Sequence changes in a two-helix minibinder against a LuxR family regulatory protein

The target is a regulatory protein of the LuxR family from Dysgonomonas; the sequence used may be a single domain of it.

Target sequence: MDRVFTELTERVDFVSQQYATGMEKQEIADKNFKALCTVNNQIMKAFEVLGIRNRSELSILYAKRIAIKRARIYIARKVNLHEFKQGVMALILLFTMSYDIYINMTDVYQMNTRFSIEKQAKRSRRSDLEIEPLIV

Starting binder sequence: DDDDDEDLKELLDRLLEELEEQIIKLYDNMMKLSRLAQSGSDGSQEAIKKIKKEVRQNIEKLKEILKKVKELDDQ

The predicted pose of the binder on its target:
Amino acid sequence: MDRVFTELTERVDFVSQQYATGMEKQEIADKNFKALCTVNNQIMKAFEVLGIRNRSELSILYAKRIAIKRARIYIARKVNLHEFKQGVMALILLFTMSYDIYINMTDVYQMNTRFSIEKQAKRSRRSDLEIEPLIV
Amino acid sequence: DDDDDEDLKELLDRLLEELEEQIIKLYDNMMKLSRLAQSGSDGSQEAIKKIKKEVRQNIEKLKEILKKVKELDDQ
């Protein structure tokens, strides 16, 4: 597998690419013959080194690096106009589709966060002594 | 022949540089959007709207690059 996150070791880079492209941690663990805790530690290490906070940011950074790498390969090859056009079309289509999906998901995420905060405020106002508010 | 080949190479190099610049801007703006959306602050709503507009502008610039390449191929 080609390197994408060269700041990471090869094993952590490999796990990070799997996670960035949609594989869940348990799937990664099963496929790589590793314990789930090992995969989680590798992902948390990747987040620390890359300076990111979550999977969404990992996916954004991954897509950025793949796009730049592909664009630079086209420059270095100096391919004919037909191949250049097809390469640019493929890159733009992939990113346009990814953007529309990602932007819509951030709108849903923001709405869900506001709902959660509002519900917590209502619960805090009517707490009883026998009810543990931290159990949910 | 040589002048036409050199002019085409220079144009393609410029288009690739513009493509890379727009890709960088686009994903940097997506990172900013992700971080603002997670903050949950009401003050970030205007910043989110501004960045969403910039992301759409980045996408439109990428589409303009494709149109230029397509026009060159049709000639």

No measured binding data enter this document: the structures are modelled, and every effect on binding is a prediction.

The first variant combines L26M, D28W and Q38D, all in the first helix of the binder. Together they are predicted to be unfavorable for binding. L26M exchanges one flexible hydrophobic side chain for another, D28W removes a negative charge and adds a large aromatic ring, and Q38D puts a negative charge where there was a neutral polar group. Neither the parent nor the variant settles into a reliable modelled placement on the target, so no contact can be credited with the loss, and the three effects cannot be separated. The parent remains the starting sequence.

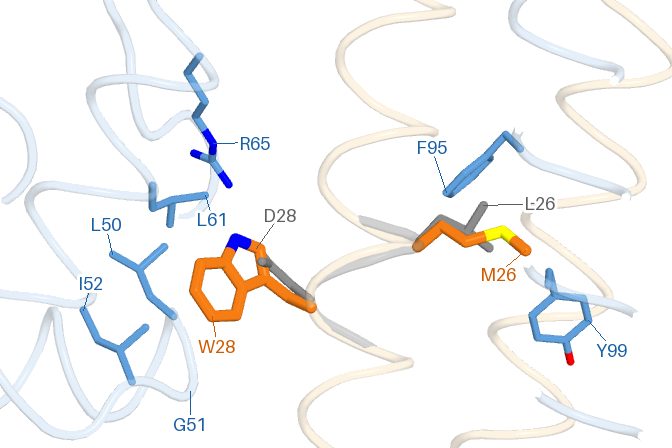
Close-up of D28W and L26M, with the old side chains in gray, the new ones in orange and the target's L50, G51, I52, L61, R65, F95 and Y99 in blue; the old binder is laid onto the new pose. Only one of the repeated predictions is pictured each time, with dashes for its possible hydrogen bonds; a bond that most other predictions lack is treated as absent in the text.

The second variant carries E20I and Q38R in the first helix and L66F in the second. These replacements leave the predicted hold of the binder on the target, versus the parent, looser. E20I turns a negatively charged side chain into a hydrophobic one, Q38R adds a positive charge, and L66F keeps its position hydrophobic but makes it aromatic. The placement is again too uncertain to show what any of the three residues touches before or after the change. The contacts therefore offer no explanation, and the parent is unchanged.

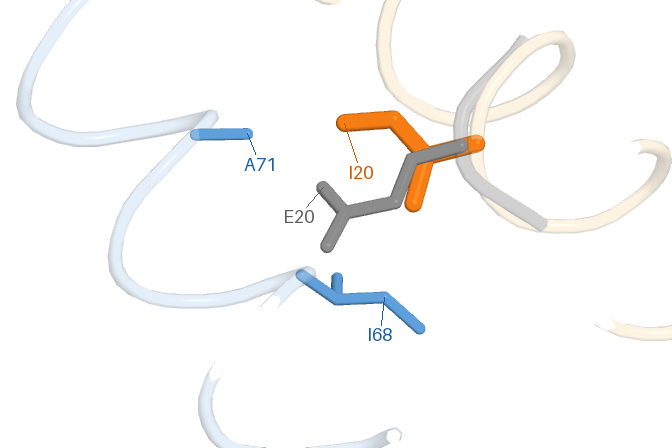
Close-up of E20I with the target's I68 and A71, the old binder laid onto the new pose.

The third variant makes three replacements along the first helix: I23V, I24F and Y27R. Introduced into the binder, they give a predicted affinity that is compromised. I23V only trims a hydrophobic side chain, and I24F swaps a branched one for a ring. Y27R is the largest change in character, since an aromatic residue becomes a long, positively charged one. That contrast makes Y27R a reasonable suspect, but the models give no dependable contacts for any of these positions, and the variant does not isolate it. The starting sequence is kept.

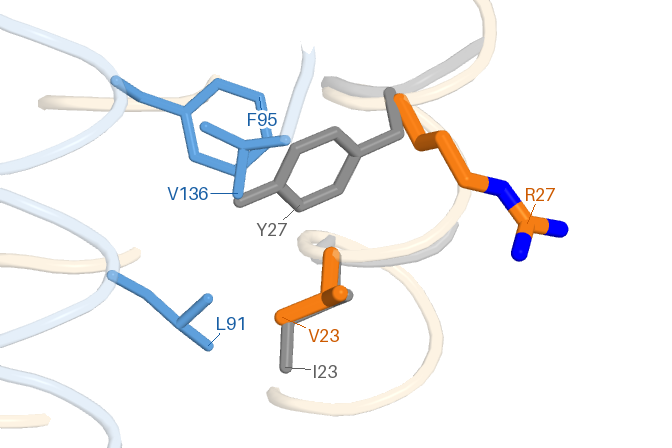
Close-up of Y27R and I23V with the target's L91, F95 and V136, the old binder laid onto the new pose.

The fourth variant pairs L19I in the first helix with L66F in the second. For L19I with L66F, the predicted affinity is at parity with the parent. Both replacements preserve hydrophobic character: the first changes only the shape of the side chain, the second introduces a ring. This may be why little changes, although the uncertain placement leaves the idea untested. L66F also occurs in the weaker second variant, so its presence does not by itself bring a loss in every combination. Neither replacement is carried forward.

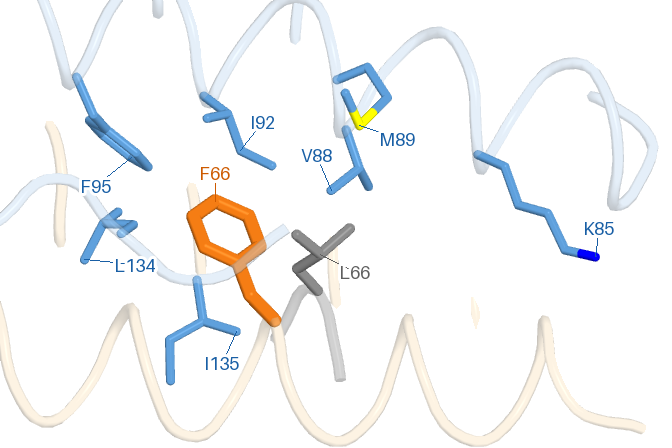
Close-up of L66F with the target's K85, V88, M89, I92, F95, L134 and I135.

The fifth variant brings back Y27R and adds A37F, near the end of the first helix, and I48F, early in the second. The combination is predicted to be unfavorable for binding. A37F replaces a very small side chain with a large aromatic one, while I48F enlarges a position that is already hydrophobic. Y27R has now appeared in two weaker variants with different partners, which fits a cost for losing the tyrosine but does not prove one. No trustworthy contacts are available to settle the matter, and the parent stays as it was.

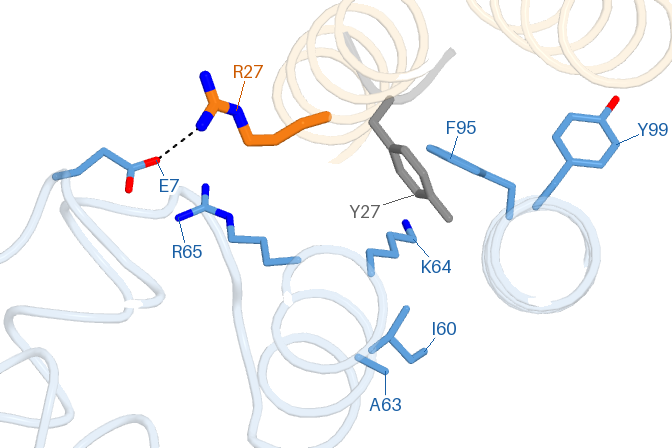
Close-up of Y27R with the target's E7, I60, A63, K64, R65, F95 and Y99.

The sixth variant contains S34H in the first helix and E60R in the second. These replacements leave the predicted hold of the binder on the target, versus the parent, tighter. In the new model H34 rests against the target's E57 and I60, whereas no dependable contact could be assigned to S34. The larger histidine side chain can offer more surface than serine, which may contribute to the gain. R60 makes no lasting contact with the target, so the structure shows no direct role for it, yet the two changes were not tested apart. Both are carried forward. The new parent also has a modelled placement clear enough for its contacts to be read.

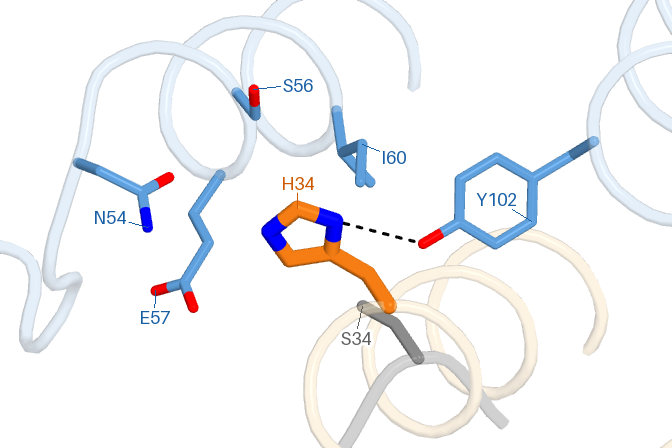
Close-up of S34H with the target's N54, S56, E57, I60 and Y102.

The seventh variant combines E20I and M30I in the first helix with I59V in the second. Introduced into the binder, they give a predicted affinity that is severely compromised. In the parent, E20 forms a salt bridge with the target's R72, M30 lies against Y102, and I59 touches T96 and Y99. The variant no longer has a reliable placement, so none of these contacts can be traced into it. Isoleucine carries no charge and cannot answer R72, which is a likely part of the loss. The shares of M30I and I59V remain unknown. The parent keeps all three original residues.

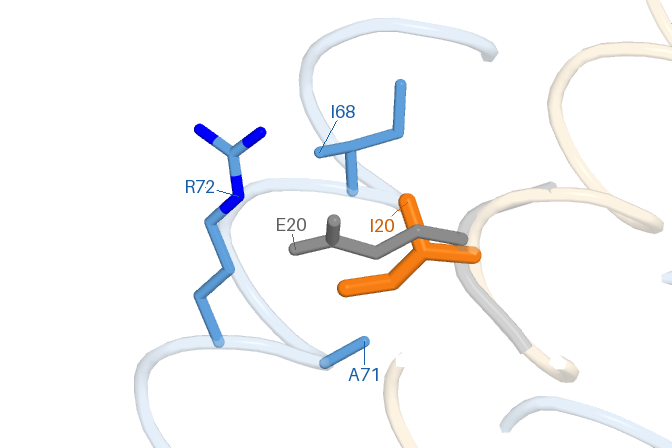
Close-up of E20I with the target's I68, A71 and R72, the variant laid onto the earlier design's pose.

The eighth variant joins D42L, at the start of the second helix, to L72I, near its end. For D42L with L72I, the predicted affinity is at parity with the parent. D42 has only a slight contact with the target's I117, and L42 has no lasting one. L72 packs against K85 and gives it a backbone hydrogen bond; I72 leaves K85 and meets L81 instead. The binder also shifts: M30 gains F95, while V69 loses V88 and K70 loses M89. The level outcome may reflect gains and losses that roughly cancel. The parent is retained.

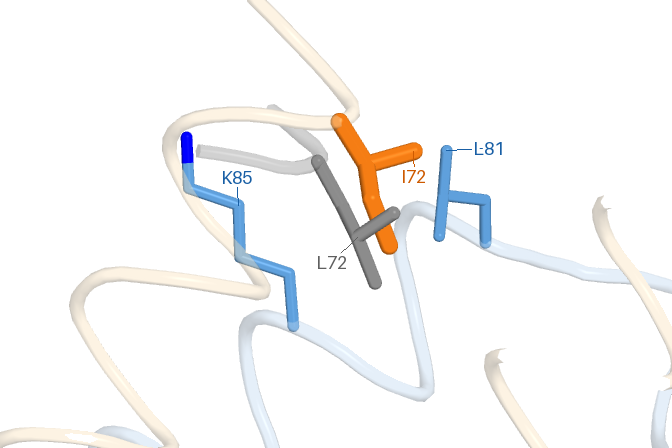
Close-up of L72I with the target's L81 and K85.

The ninth variant makes two replacements in the first helix, E20I and A37Q. The pair is predicted to be strongly unfavorable for binding. E20 again starts from its salt bridge with the target's R72, and A37 from a contact with Y109. After the change the binder has no dependable placement, so the fate of both contacts is unclear. The removal of the charge opposite R72 is the plainer explanation, since E20I also accompanies the earlier large loss, but A37Q is not cleared by this variant alone. Neither replacement enters the parent.

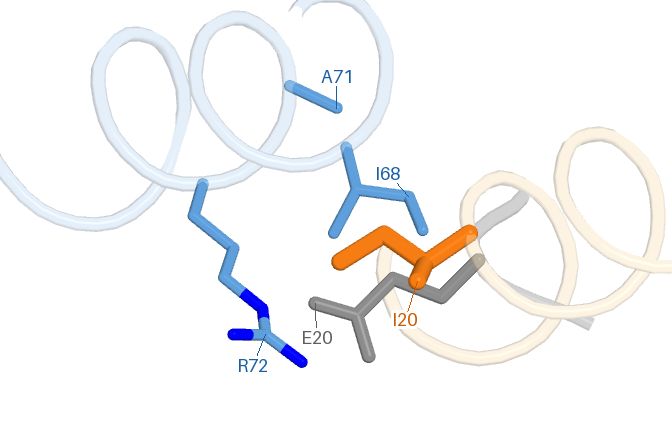
Close-up of E20I with the target's I68, A71 and R72, the variant laid onto the earlier design's pose.

The tenth variant changes two hydrophobic positions in the second helix, with V55A and L62Y. These replacements leave the predicted hold of the binder on the target, versus the parent, as it was. A55 still touches the target's Y99 despite its smaller side chain. L62 packs against F95, and Y62 keeps that contact while adding I92 and T96, as a larger aromatic residue plausibly can. Elsewhere V69 loses V88, and the backbone hydrogen bond from L72 to K85 disappears. These losses may offset the wider contact at position 62. The parent does not change.

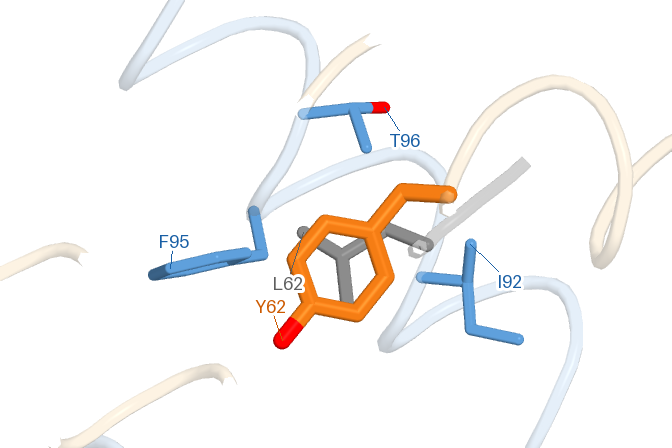
Close-up of L62Y with the target's I92, F95 and T96.

The eleventh variant contains L26T in the first helix and R56Q and I59V in the second. Introduced into the binder, they give a predicted affinity that is conserved. L26 packs against the target's Y99, a contact that the smaller, more polar T26 does not hold. R56 and Q56 both touch Y99 only lightly, and V59 keeps Y99 but gives up T96. Meanwhile M30 gains a backbone hydrogen bond to Y102 and V69 reaches F84, while K70 loses M89 and L72 loses its backbone hydrogen bond to K85. The new contacts may compensate for those lost. None of the three replacements is kept.

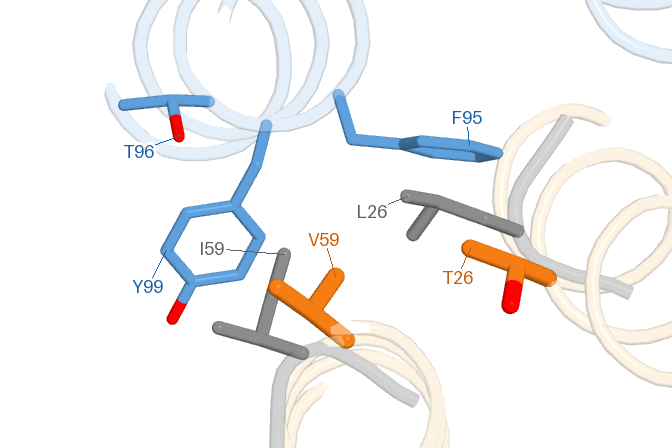
Close-up of I59V and L26T with the target's F95, T96 and Y99.

The twelfth variant has D28E and A37T in the first helix and L62N in the second. For this set, the predicted affinity is at parity with the parent. D28 forms a salt bridge with the target's K64; E28 forms one with R65 instead, but also comes near the like-charged E7. T37 loses the contact that A37 makes with Y109, and N62 exchanges packing on F95 for light touches on I92 and T96. The binder moves as well: L16, L19 and E17 gain A76, L91 and R72, while I24, Y27 and M31 lose I68, A63 and I60. This broad exchange of contacts may explain why the balance holds. The parent is kept.

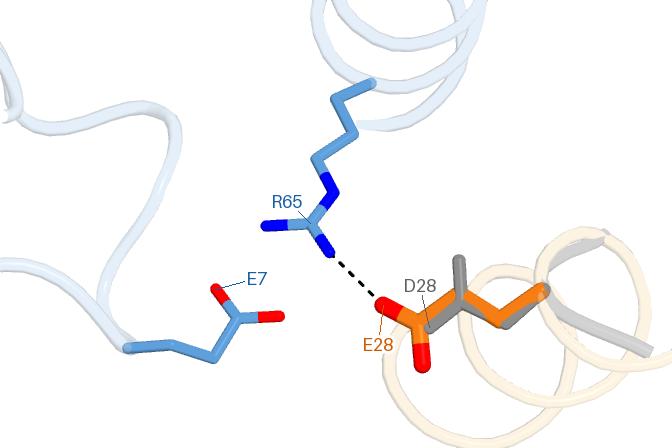
Close-up of D28E with the target's E7 and R65, the old binder laid onto the new pose.

The thirteenth variant pairs E20Q with L33S, both in the first helix. The two are predicted to be unfavorable for binding. Glutamine is close to glutamate in size but has no charge, so it cannot maintain the salt bridge with the target's R72, a probable source of the loss. L33 makes only slight contact with I103 and T106 in the parent, and L33S replaces it with a small polar side chain. The variant's placement is not dependable, so the contribution of L33S cannot be judged. The parent retains E20 and L33.

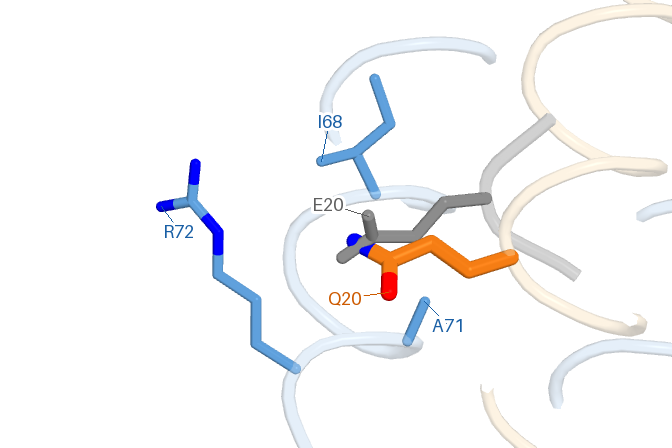
Close-up of E20Q with the target's I68, A71 and R72.

The fourteenth variant places aspartate at two sites, with E20D in the first helix and L72D in the second. These replacements leave the predicted hold of the binder on the target, versus the parent, much looser. Aspartate keeps the negative charge of E20 but is shorter, so it may be less able to reach the target's R72. L72D replaces a hydrophobic residue that packs on K85 and hydrogen-bonds to it through its backbone. No reliable placement remains to show which change matters more. Both are left out of the parent.

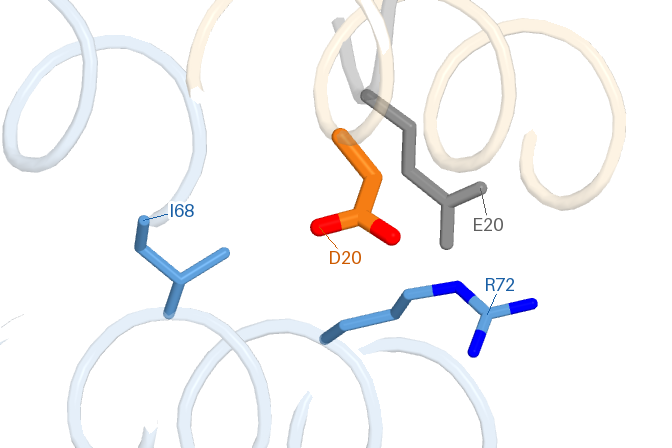
Close-up of E20D with the target's I68 and R72.

The fifteenth variant combines E20S in the first helix with L62M in the second. Introduced into the binder, they give a predicted affinity that is compromised. Serine is both short and uncharged, so the salt bridge between E20 and the target's R72 is unlikely to survive. L62M retains a hydrophobic side chain at a position that packs on F95, which makes it the milder change on chemical grounds. The uncertain placement of the variant prevents a direct check of either point. The parent is again unchanged.

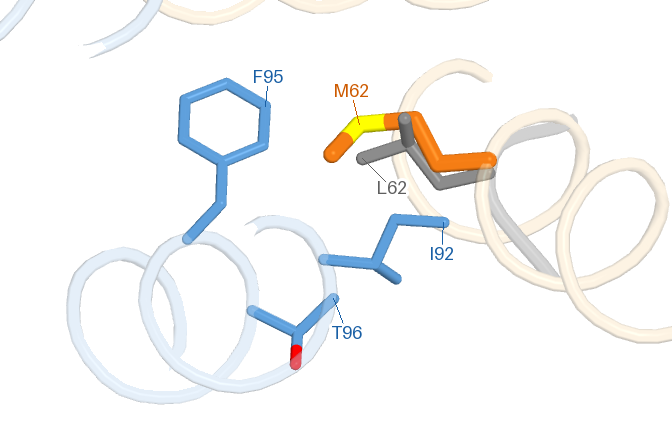
Close-up of L62M with the target's I92, F95 and T96, the variant laid onto the earlier design's pose.

The sixteenth variant contains A37Q in the first helix and I59V and D73K in the second. For this set, the predicted affinity shows a large gain over the parent. D73 packs on the target's K85 and forms a salt bridge with it; K73 gives up both and lies against F84. Q37 exchanges Y109 for a light touch on T106, and V59 keeps Y99 but not T96. As the binder shifts, Y27 gains packing on I60 and a hydrogen bond to S98, and M30 also meets S98. L12 loses F84, V69 loses V88 and K70 loses M89. The new contacts of Y27 may help, but the contacts alone do not account for so large a gain, nor do they divide it among the three replacements. All three are carried forward.

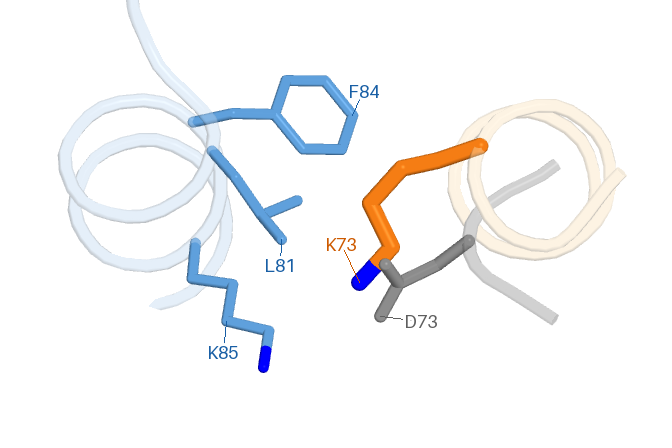
Close-up of D73K with the target's L81, F84 and K85, the old binder laid onto the new pose.

This last variant is the overall best by prediction, and it differs from the starting sequence by S34H, A37Q, I59V, E60R and D73K.

Final binder sequence: DDDDDEDLKELLDRLLEELEEQIIKLYDNMMKLHRLQQSGSDGSQEAIKKIKKEVRQNVRKLKEILKKVKELKDQ

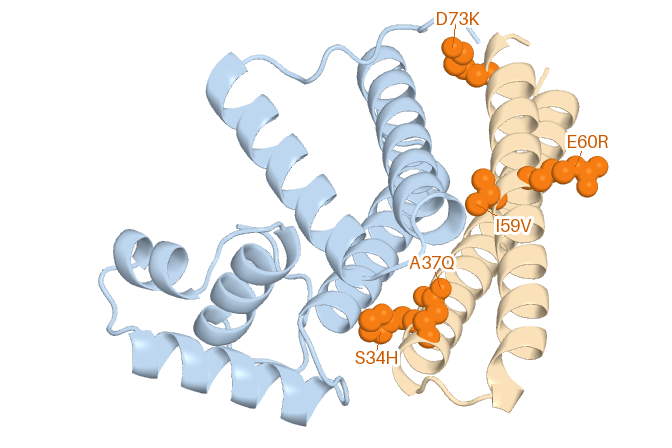
The whole final complex, with the target in pale blue, the binder in pale orange and the side chains that differ from the start as orange spheres.

The predictions favor a binder whose first helix presents a hydrophobic face with a few well-placed charges. In the final model L16, L19, I23 and I24 pack among the target's helices, touching I75, A71, A67, I68, K64 and F95, and these positions call for hydrophobic side chains. Farther along, M30, M31 and L33 cover S98, Y102, E57 and I60. Y27 lies against I60, A63, K64 and S98 and hydrogen-bonds to S98, which suits an aromatic residue with a polar group. Arginine at this position is best avoided, as both variants that carry it are predicted to be weaker, though always with other changes.

The clearest charge requirement is at position 20, where glutamate pairs with the target's R72. Isoleucine, glutamine, serine and aspartate there all accompany predicted losses, so both the charge and the length of glutamate appear to matter, even though no variant changes this residue alone. At position 28 a negative charge suits the neighboring K64 and R65: glutamate is tolerated in one combination, while tryptophan appears in a weaker one. Near the end of this helix, H34 packs on E57 and I60, and R35 forms a salt bridge with E57.

The second helix needs a mainly hydrophobic strip, with V55 on I103, V59 on Y99, L62 on F95, L66 on L91 and F95, and V69 on F84. It is more forgiving in detail. Valine at 59 appears in the best design, and tyrosine or asparagine at 62 is tolerated in mixed variants. At position 72, isoleucine is neutral in combination, but a buried-type hydrophobic residue should not be exchanged for aspartate without caution, since that change accompanies a large predicted loss alongside E20D. Lysine at 73, packed on F84, belongs to the most favorable combination, as does glutamine at 37, but their separate effects remain open, as do those of S34H and E60R.